Designing a helical minibinder against CopZ

A leucine juts from a helix of CopZ, a copper chaperone from a Bacillota bacterium, offering a hydrophobic knob right beside polar asparagines. Our starting design, an 87-residue minibinder, lays its second and third helices across this surface. All structures and binding outcomes here are computed, and none has been checked by experiment.

Target sequence: MFKIGRQKVELKVEGVSCPHCVLNIENAVAVLEGVKNVKVDVKRKSTKVEFDSDLVSLDKIKEIIWEQGFEVR

Starting binder: NEEEEIFLEVFFKYYAKMKKMGLNVSYEKLRRVFRRMLKKLSKMRRESGMSLDEMMEFMESQMENMIRVLARRKRRRRLRKMLRKLN

The two are predicted to dock like this:
Amino acid sequence: MFKIGRQKVELKVEGVSCPHCVLNIENAVAVLEGVKNVKVDVKRKSTKVEFDSDLVSLDKIKEIIWEQGFEVR
Amino acid sequence: NEEEEIFLEVFFKYYAKMKKMGLNVSYEKLRRVFRRMLKKLSKMRRESGMSLDEMMEFMESQMENMIRVLARRKRRRRLRKMLRKLN
């Protein structure tokens, strides 16, 4: 059966300046059920997330990033 | 090697803790997340001279943060279920 809810998004995330910040975001998002992949790019101020929208919402992913101390635009 | 020994020690300690707490995380998901973190920290150690003790402490802090994230989600889910029962 094909997976219908899979999404790939690129988020603009402010305030990421160090390797520890990168891992905070990546680990906090990646541990969520339904998240398949997450990659922070400090230079581009982006966070790319692949997720199953049936299991987790984009709004929830943004909330987790905000809880780690970073703003999503 | 020593980095892999730290990986196994921290991983199984915290996986057991997460399961005892009833947190929703699969072994395979946590293993993938943790192994990716190991790769990045190994690179950082080579580039910055981070000690093995510092690496272990950082990995443990990341596991505690993941526990906080999962525990907060579990608490929120339970509250939503309770609110539905009241309505």

The knob is target Leu23, surrounded by binder Met37, Lys40, Leu41, Phe58 and Gln62. Farther along, binder Met66 and Leu70 cover target Val31, while binder Lys29 hydrogen-bonds to the target backbone at Ala30, Leu32 and Val35. Each mutant carries swaps in the binder and is compared with its parent, the best design so far, which we call the incumbent.

We begin with Gln62→Phe in helix 3, where the glutamine touches target Leu23 and hydrogen-bonds to target Asn24 and Asn27. Computed binding drops sharply, and no reliable complex is predicted. A bulky ring unable to make those hydrogen bonds probably suits the asparagines poorly.

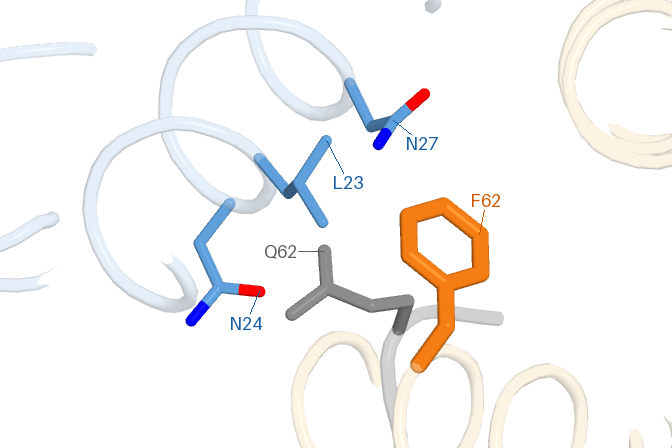
Gln62→Phe, with the old side chain gray, the new one orange, and target Leu23, Asn24 and Asn27 blue. Each close-up shows one of several predicted models, with close polar atoms joined by dashes; only those that persist from model to model count as bonds in the text.

The next mutant combines Val33→Ile in helix 2 with Asn65→Leu and Val69→Ile in helix 3. Val33 touches target Asn27 and Ala30, Asn65 hydrogen-bonds to target Gln68, and Val69 meets target Ala28. The calculation favors this trio, which becomes the incumbent. Ile33 now lies against target Ala30 and Val31, Ile69 spans target Ala28, Val31 and Ile64, and Leu65 makes only glancing contact. Fuller hydrophobic packing is a likely reason, though no single swap can take the credit.

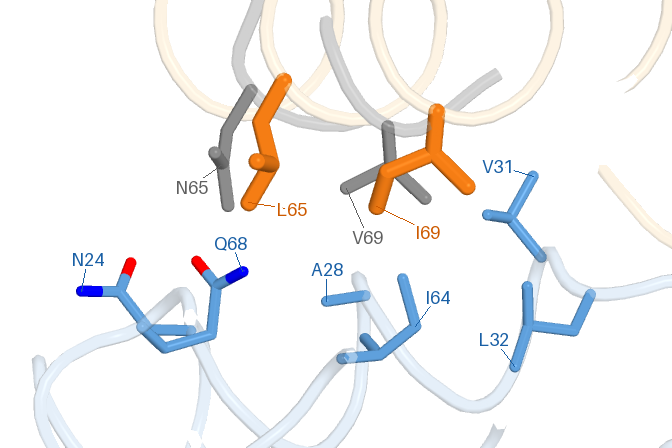
Val69→Ile and Asn65→Leu beside target Asn24, Ala28, Val31, Ile64 and Gln68.

Now take Arg32→Glu, Phe58→Leu and Ile69→Val. Arg32 has no lasting target contact, Phe58 rests on target His20 and Leu23, and Ile69 covers the patch just described. The mutant scores level with the incumbent, which stays, as it does in any tie. Leu58 keeps both partners, while Val69 loses target Ile64. Closer packing by binder Leu65 may offset this and the thinner coverage of target Leu23.

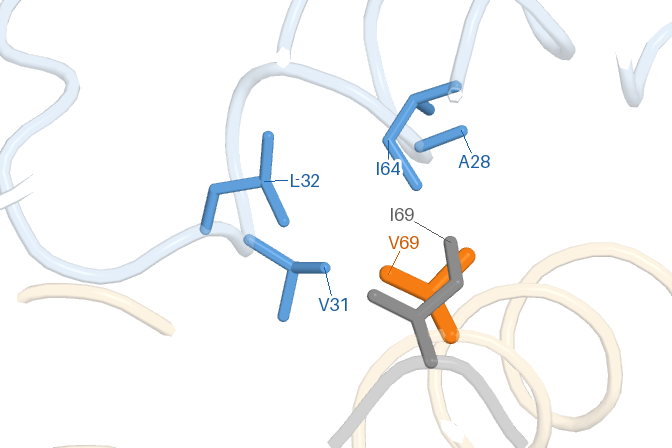
Ile69→Val with target Ala28, Val31, Leu32 and Ile64.

Arg73→Glu reverses a charge in helix 3, where the arginine only grazes target Leu55. Computed binding goes up, and the swap is carried forward. Glu73 forms a salt bridge with target Lys60, and binder Arg72 no longer sits near that lysine. Trading repulsion for attraction in this arginine-rich stretch probably explains the gain.

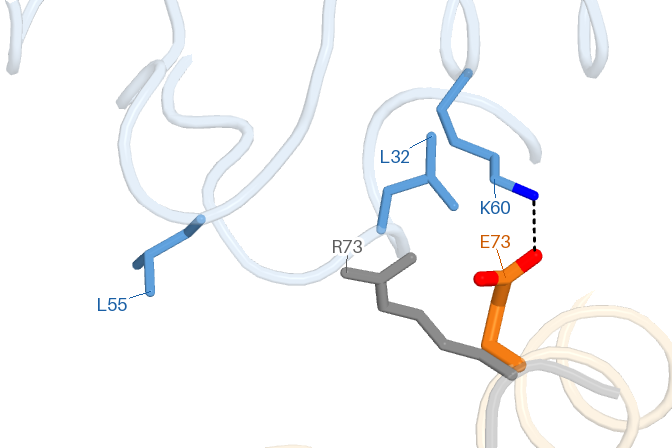
Arg73→Glu with target Leu32, Leu55 and Lys60.

Arg68→Trp replaces a helix 3 residue with no stable partner on the target. Computed binding holds steady. The indole merely brushes target Glu67, apparently burying too little surface to matter.

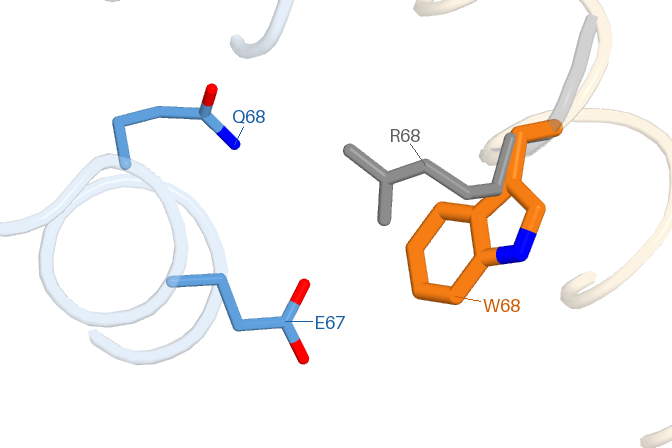
Arg68→Trp near target Glu67 and Gln68.

Phe12→Glu and Lys19→Arg, both outside the interface in helix 1, arrive with Lys40→Ser in helix 2. Lys40 leans on target Leu23 and forms a salt bridge with target Glu26. The calculation shows no real preference. Ser40 still touches the leucine, and the lost bridge may be dispensable because binder Arg36 also pairs with that glutamate.

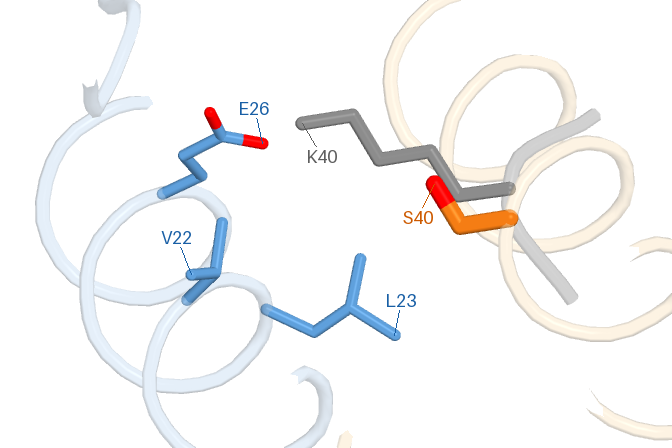
Lys40→Ser beside target Val22, Leu23 and Glu26.

Met50→Leu alters the loop between helices 2 and 3, where the methionine skims target His20. The mutant ties with the incumbent. Leu50 has no persistent contact, suggesting that the original touch contributes little.

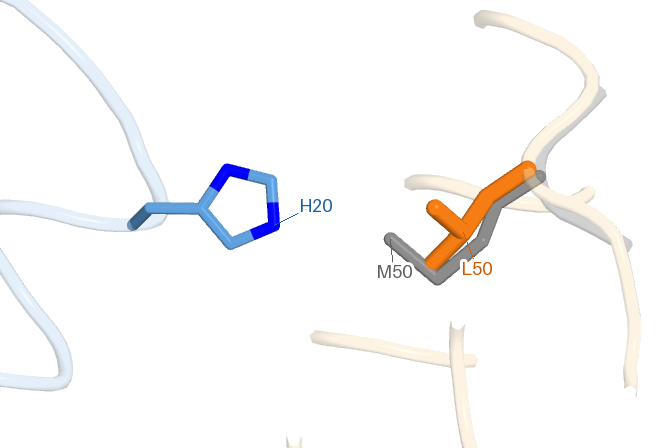
Met50→Leu and target His20.

Consider Met37→Tyr, Gln62→Tyr and Arg76→Tyr together. Met37 sits on target Leu23, Gln62 bonds to the target asparagines, and Arg76 pairs with target Glu63 while lying near target Lys60. This mutant is strongly disfavored, leaving no trustworthy pose to inspect. The result echoes phenylalanine at position 62, so the ring there is a suspect, but the other tyrosines may contribute.

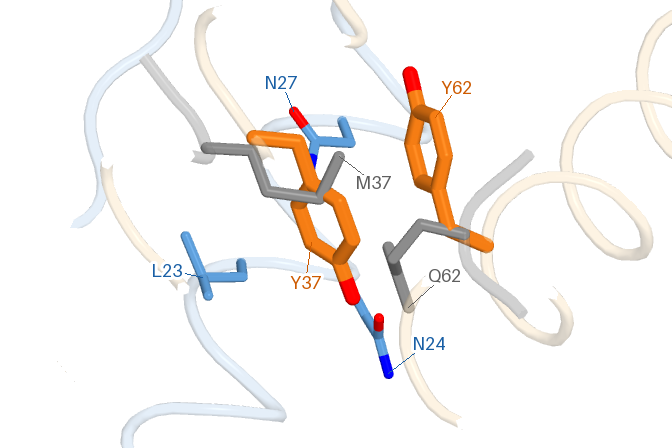
Met37→Tyr and Gln62→Tyr with target Leu23, Asn24 and Asn27.

Met44→Gln puts a polar side chain where helix 2 meets target Pro19. Computed binding is essentially unchanged. Glutamine reaches the same proline, so this contact seems not to require methionine.

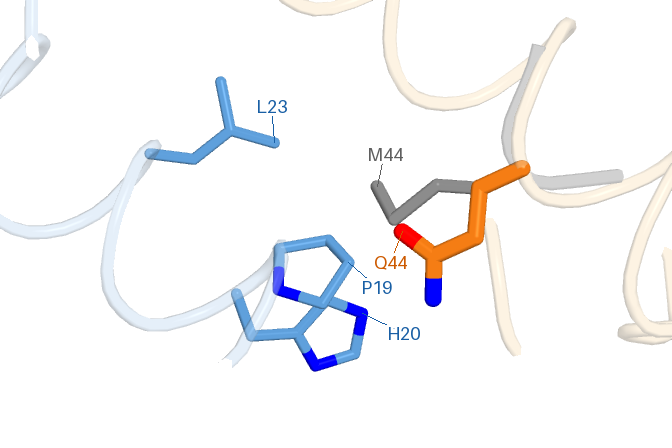
Met44→Gln near target Pro19, His20 and Leu23.

Along helix 3 come Phe58→Tyr, Gln62→His and Leu70→Trp. On the target, the old residues respectively contact His20 and Leu23, Asn24 and Asn27, and Val31. The mutant scores below the incumbent. His62 keeps a hydrogen bond only to target Asn27, and Tyr58 loses target Leu23. Trp70 still meets target Val31, but binder Lys29 and Ile33 no longer do. Any of these losses could be responsible.

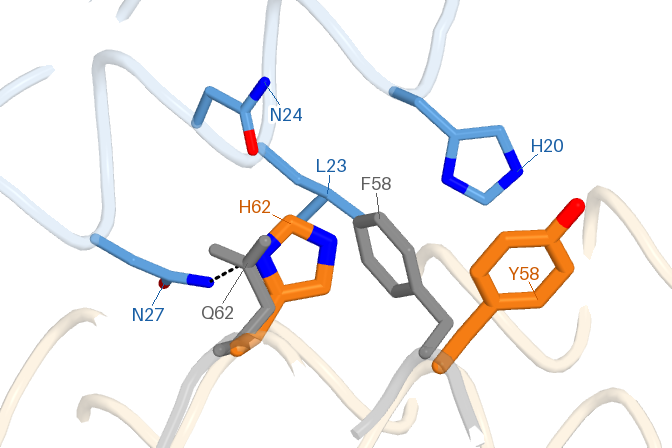
Gln62→His and Phe58→Tyr with target His20, Leu23, Asn24 and Asn27.

Met44→Val sets a shorter, branched residue at the contact with target Pro19. The calculation neither favors nor disfavors it. Valine also reaches the proline, which suggests some tolerance for size as well as polarity.

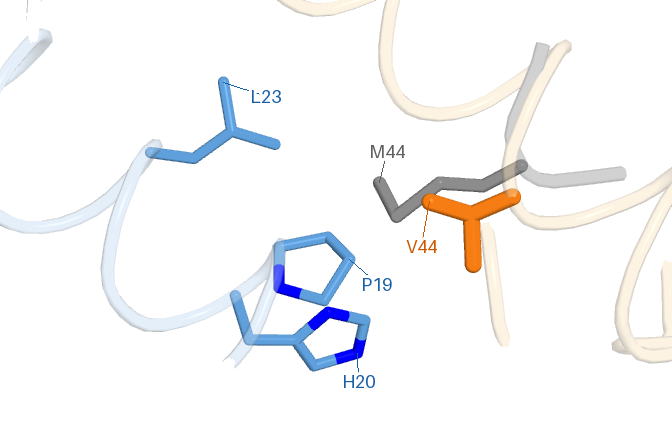
Met44→Val near target Pro19, His20 and Leu23.

Another mutant joins Lys29→Trp, Met44→Ala and Gln62→His. Lys29 bonds to the target backbone and touches target Val31, Met44 meets target Pro19, and Gln62 bridges the target asparagines. Computed binding falls steeply. Trp29 retains the valine contact but loses the backbone bonds, Ala44 hardly reaches the proline, and His62 bonds only to target Asn24. Binder Ile33 also loses its packing, so Lys29 may help hold helix 2 in place, although its effect is not isolated.

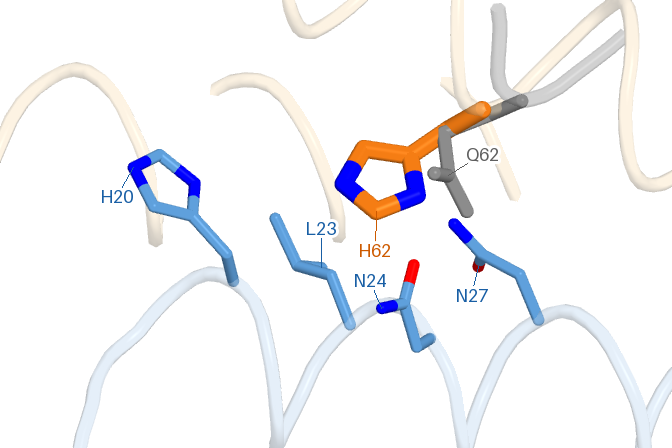
Gln62→His with target His20, Leu23, Asn24 and Asn27.

Ile69→Tyr changes only the residue lying across target Ala28, Val31 and Ile64. It is disfavored by the calculation. Tyrosine gains hydrogen bonds to target Glu67 and Gln68 but gives up target Val31. Surface hydrogen bonds compete with water, and these probably cannot repay the loss of a snug aliphatic fit.

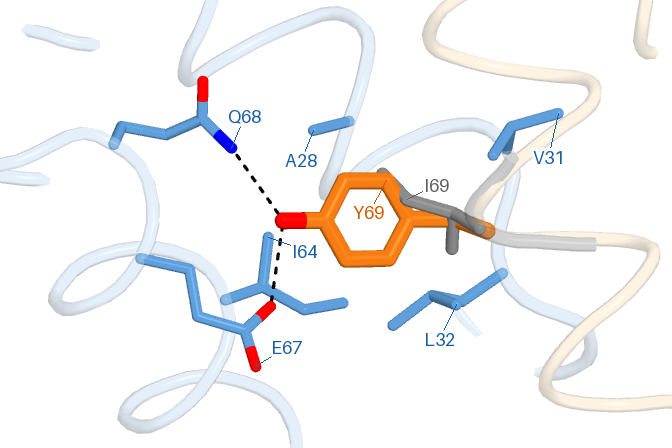
Ile69→Tyr among target Ala28, Val31, Ile64, Glu67 and Gln68.

Arg76→Ser removes a helix 3 charge that pairs with target Glu63 and approaches target Lys60. The mutant scores on a par with the incumbent. Serine makes no lasting contact, so lost attraction and relieved repulsion may cancel. A new salt bridge from binder Arg77 to target Glu33 could also compensate.

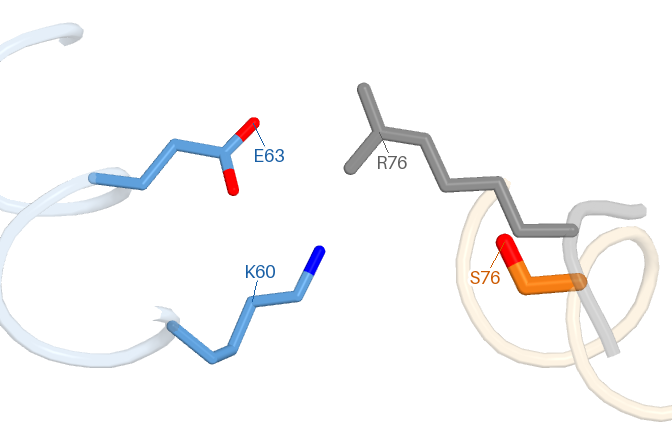
Arg76→Ser with target Lys60 and Glu63.

Arg68→Tyr returns to an arginine that does not engage the target. Computed binding stays about where it is. Tyrosine finds no partner either, consistent with a position outside the interface.

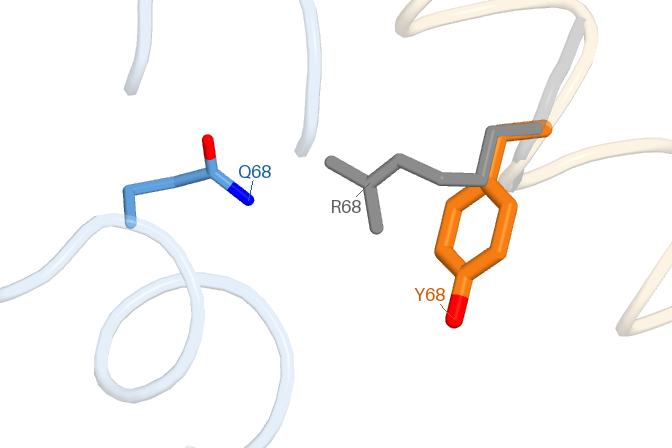
Arg68→Tyr and target Gln68.

Next are Ile69→Met, Arg72→Lys and Arg76→Asn. Ile69 covers its hydrophobic patch, and the arginines pair with target Glu67 and Glu63, respectively. The combination scores far below the incumbent. Lys72 preserves its salt bridge, Asn76 does not, Met69 misses target Val31, and binder Glu73 packs less closely against target Lys60. Since serine is tolerated at 76 and Tyr69 also loses the valine, suspicion falls on position 69, though the contacts do not fully explain so large a drop.

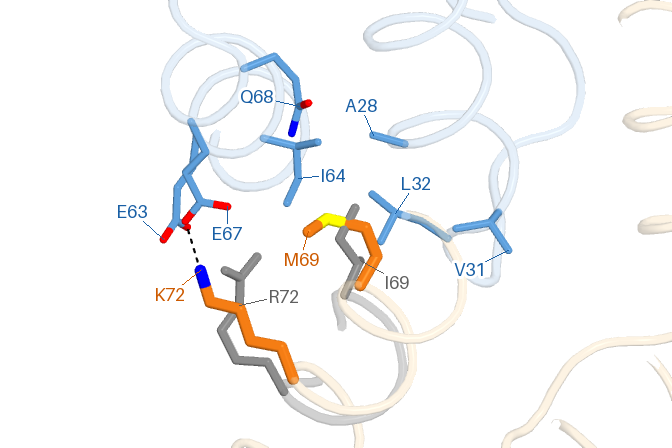
Ile69→Met and Arg72→Lys with target Ala28, Val31, Glu63, Ile64 and Glu67.

Arg36→Met in helix 2 accompanies Leu70→Gly and Met82→Gly in helix 3. Arg36 pairs with target Glu26, Leu70 covers target Val31, and Met82 has no regular partner. Computed binding goes down. The salt bridge disappears, Gly70 scarcely reaches the valine, and binder Lys29 and Ile33 lose it too. Uncovering that valine is a plausible cause, and the glycines may also loosen the helix.

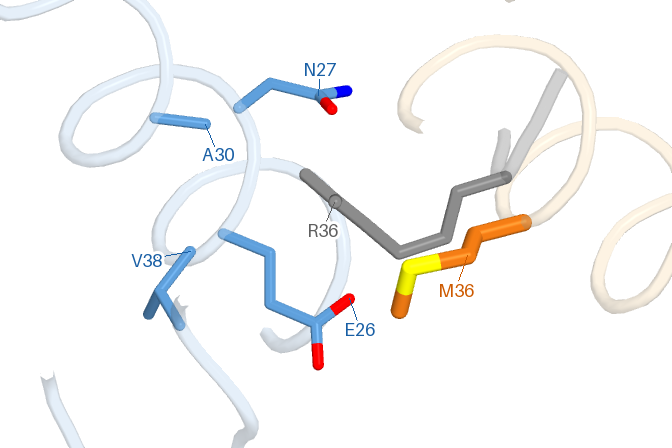
Arg36→Met with target Glu26, Asn27, Ala30 and Val38.

The best design overall carries Val33→Ile, Asn65→Leu, Val69→Ile and Arg73→Glu. It scores above the start, and its interface is predicted with confidence.

Final binder: NEEEEIFLEVFFKYYAKMKKMGLNVSYEKLRRIFRRMLKKLSKMRRESGMSLDEMMEFMESQMELMIRILAREKRRRRLRKMLRKLN

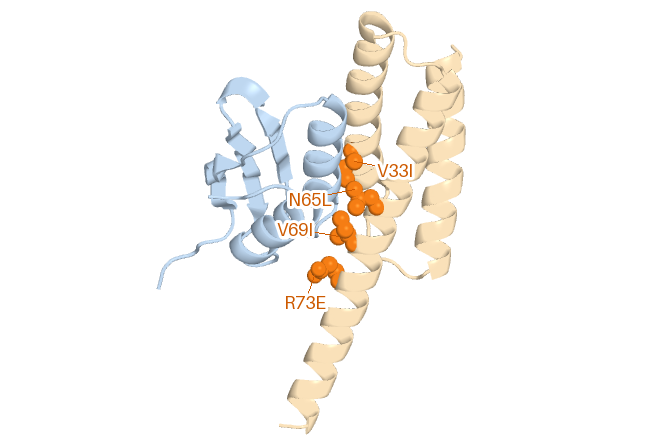
The whole final complex, with the target pale blue, the binder pale orange, and side chains that differ from the start as orange spheres.

Against CopZ, the predictions favor hydrophobic packing on either side of a polar center. Binder Met37, Leu41 and Phe58 cover target Leu23, while binder Ile33, Met66, Ile69 and Leu70 surround target Val31, with a branched aliphatic residue preferred at 69. Between these patches, binder Gln62 supplies an amide for target Asn24 and Asn27. At the edges, the favored design sets Glu73 against target Lys60, keeps Lys29 on the target backbone, and offers positive charges to target Glu26 and Glu67.

Binder positions 40, 44, 50, 68 and 76 each tolerate some change without predicted gain. The calculations argue against rings at 62, tyrosine at 69 and, more tentatively, any combination that uncovers target Val31 or strips away the hydrogen bonds of binder Lys29.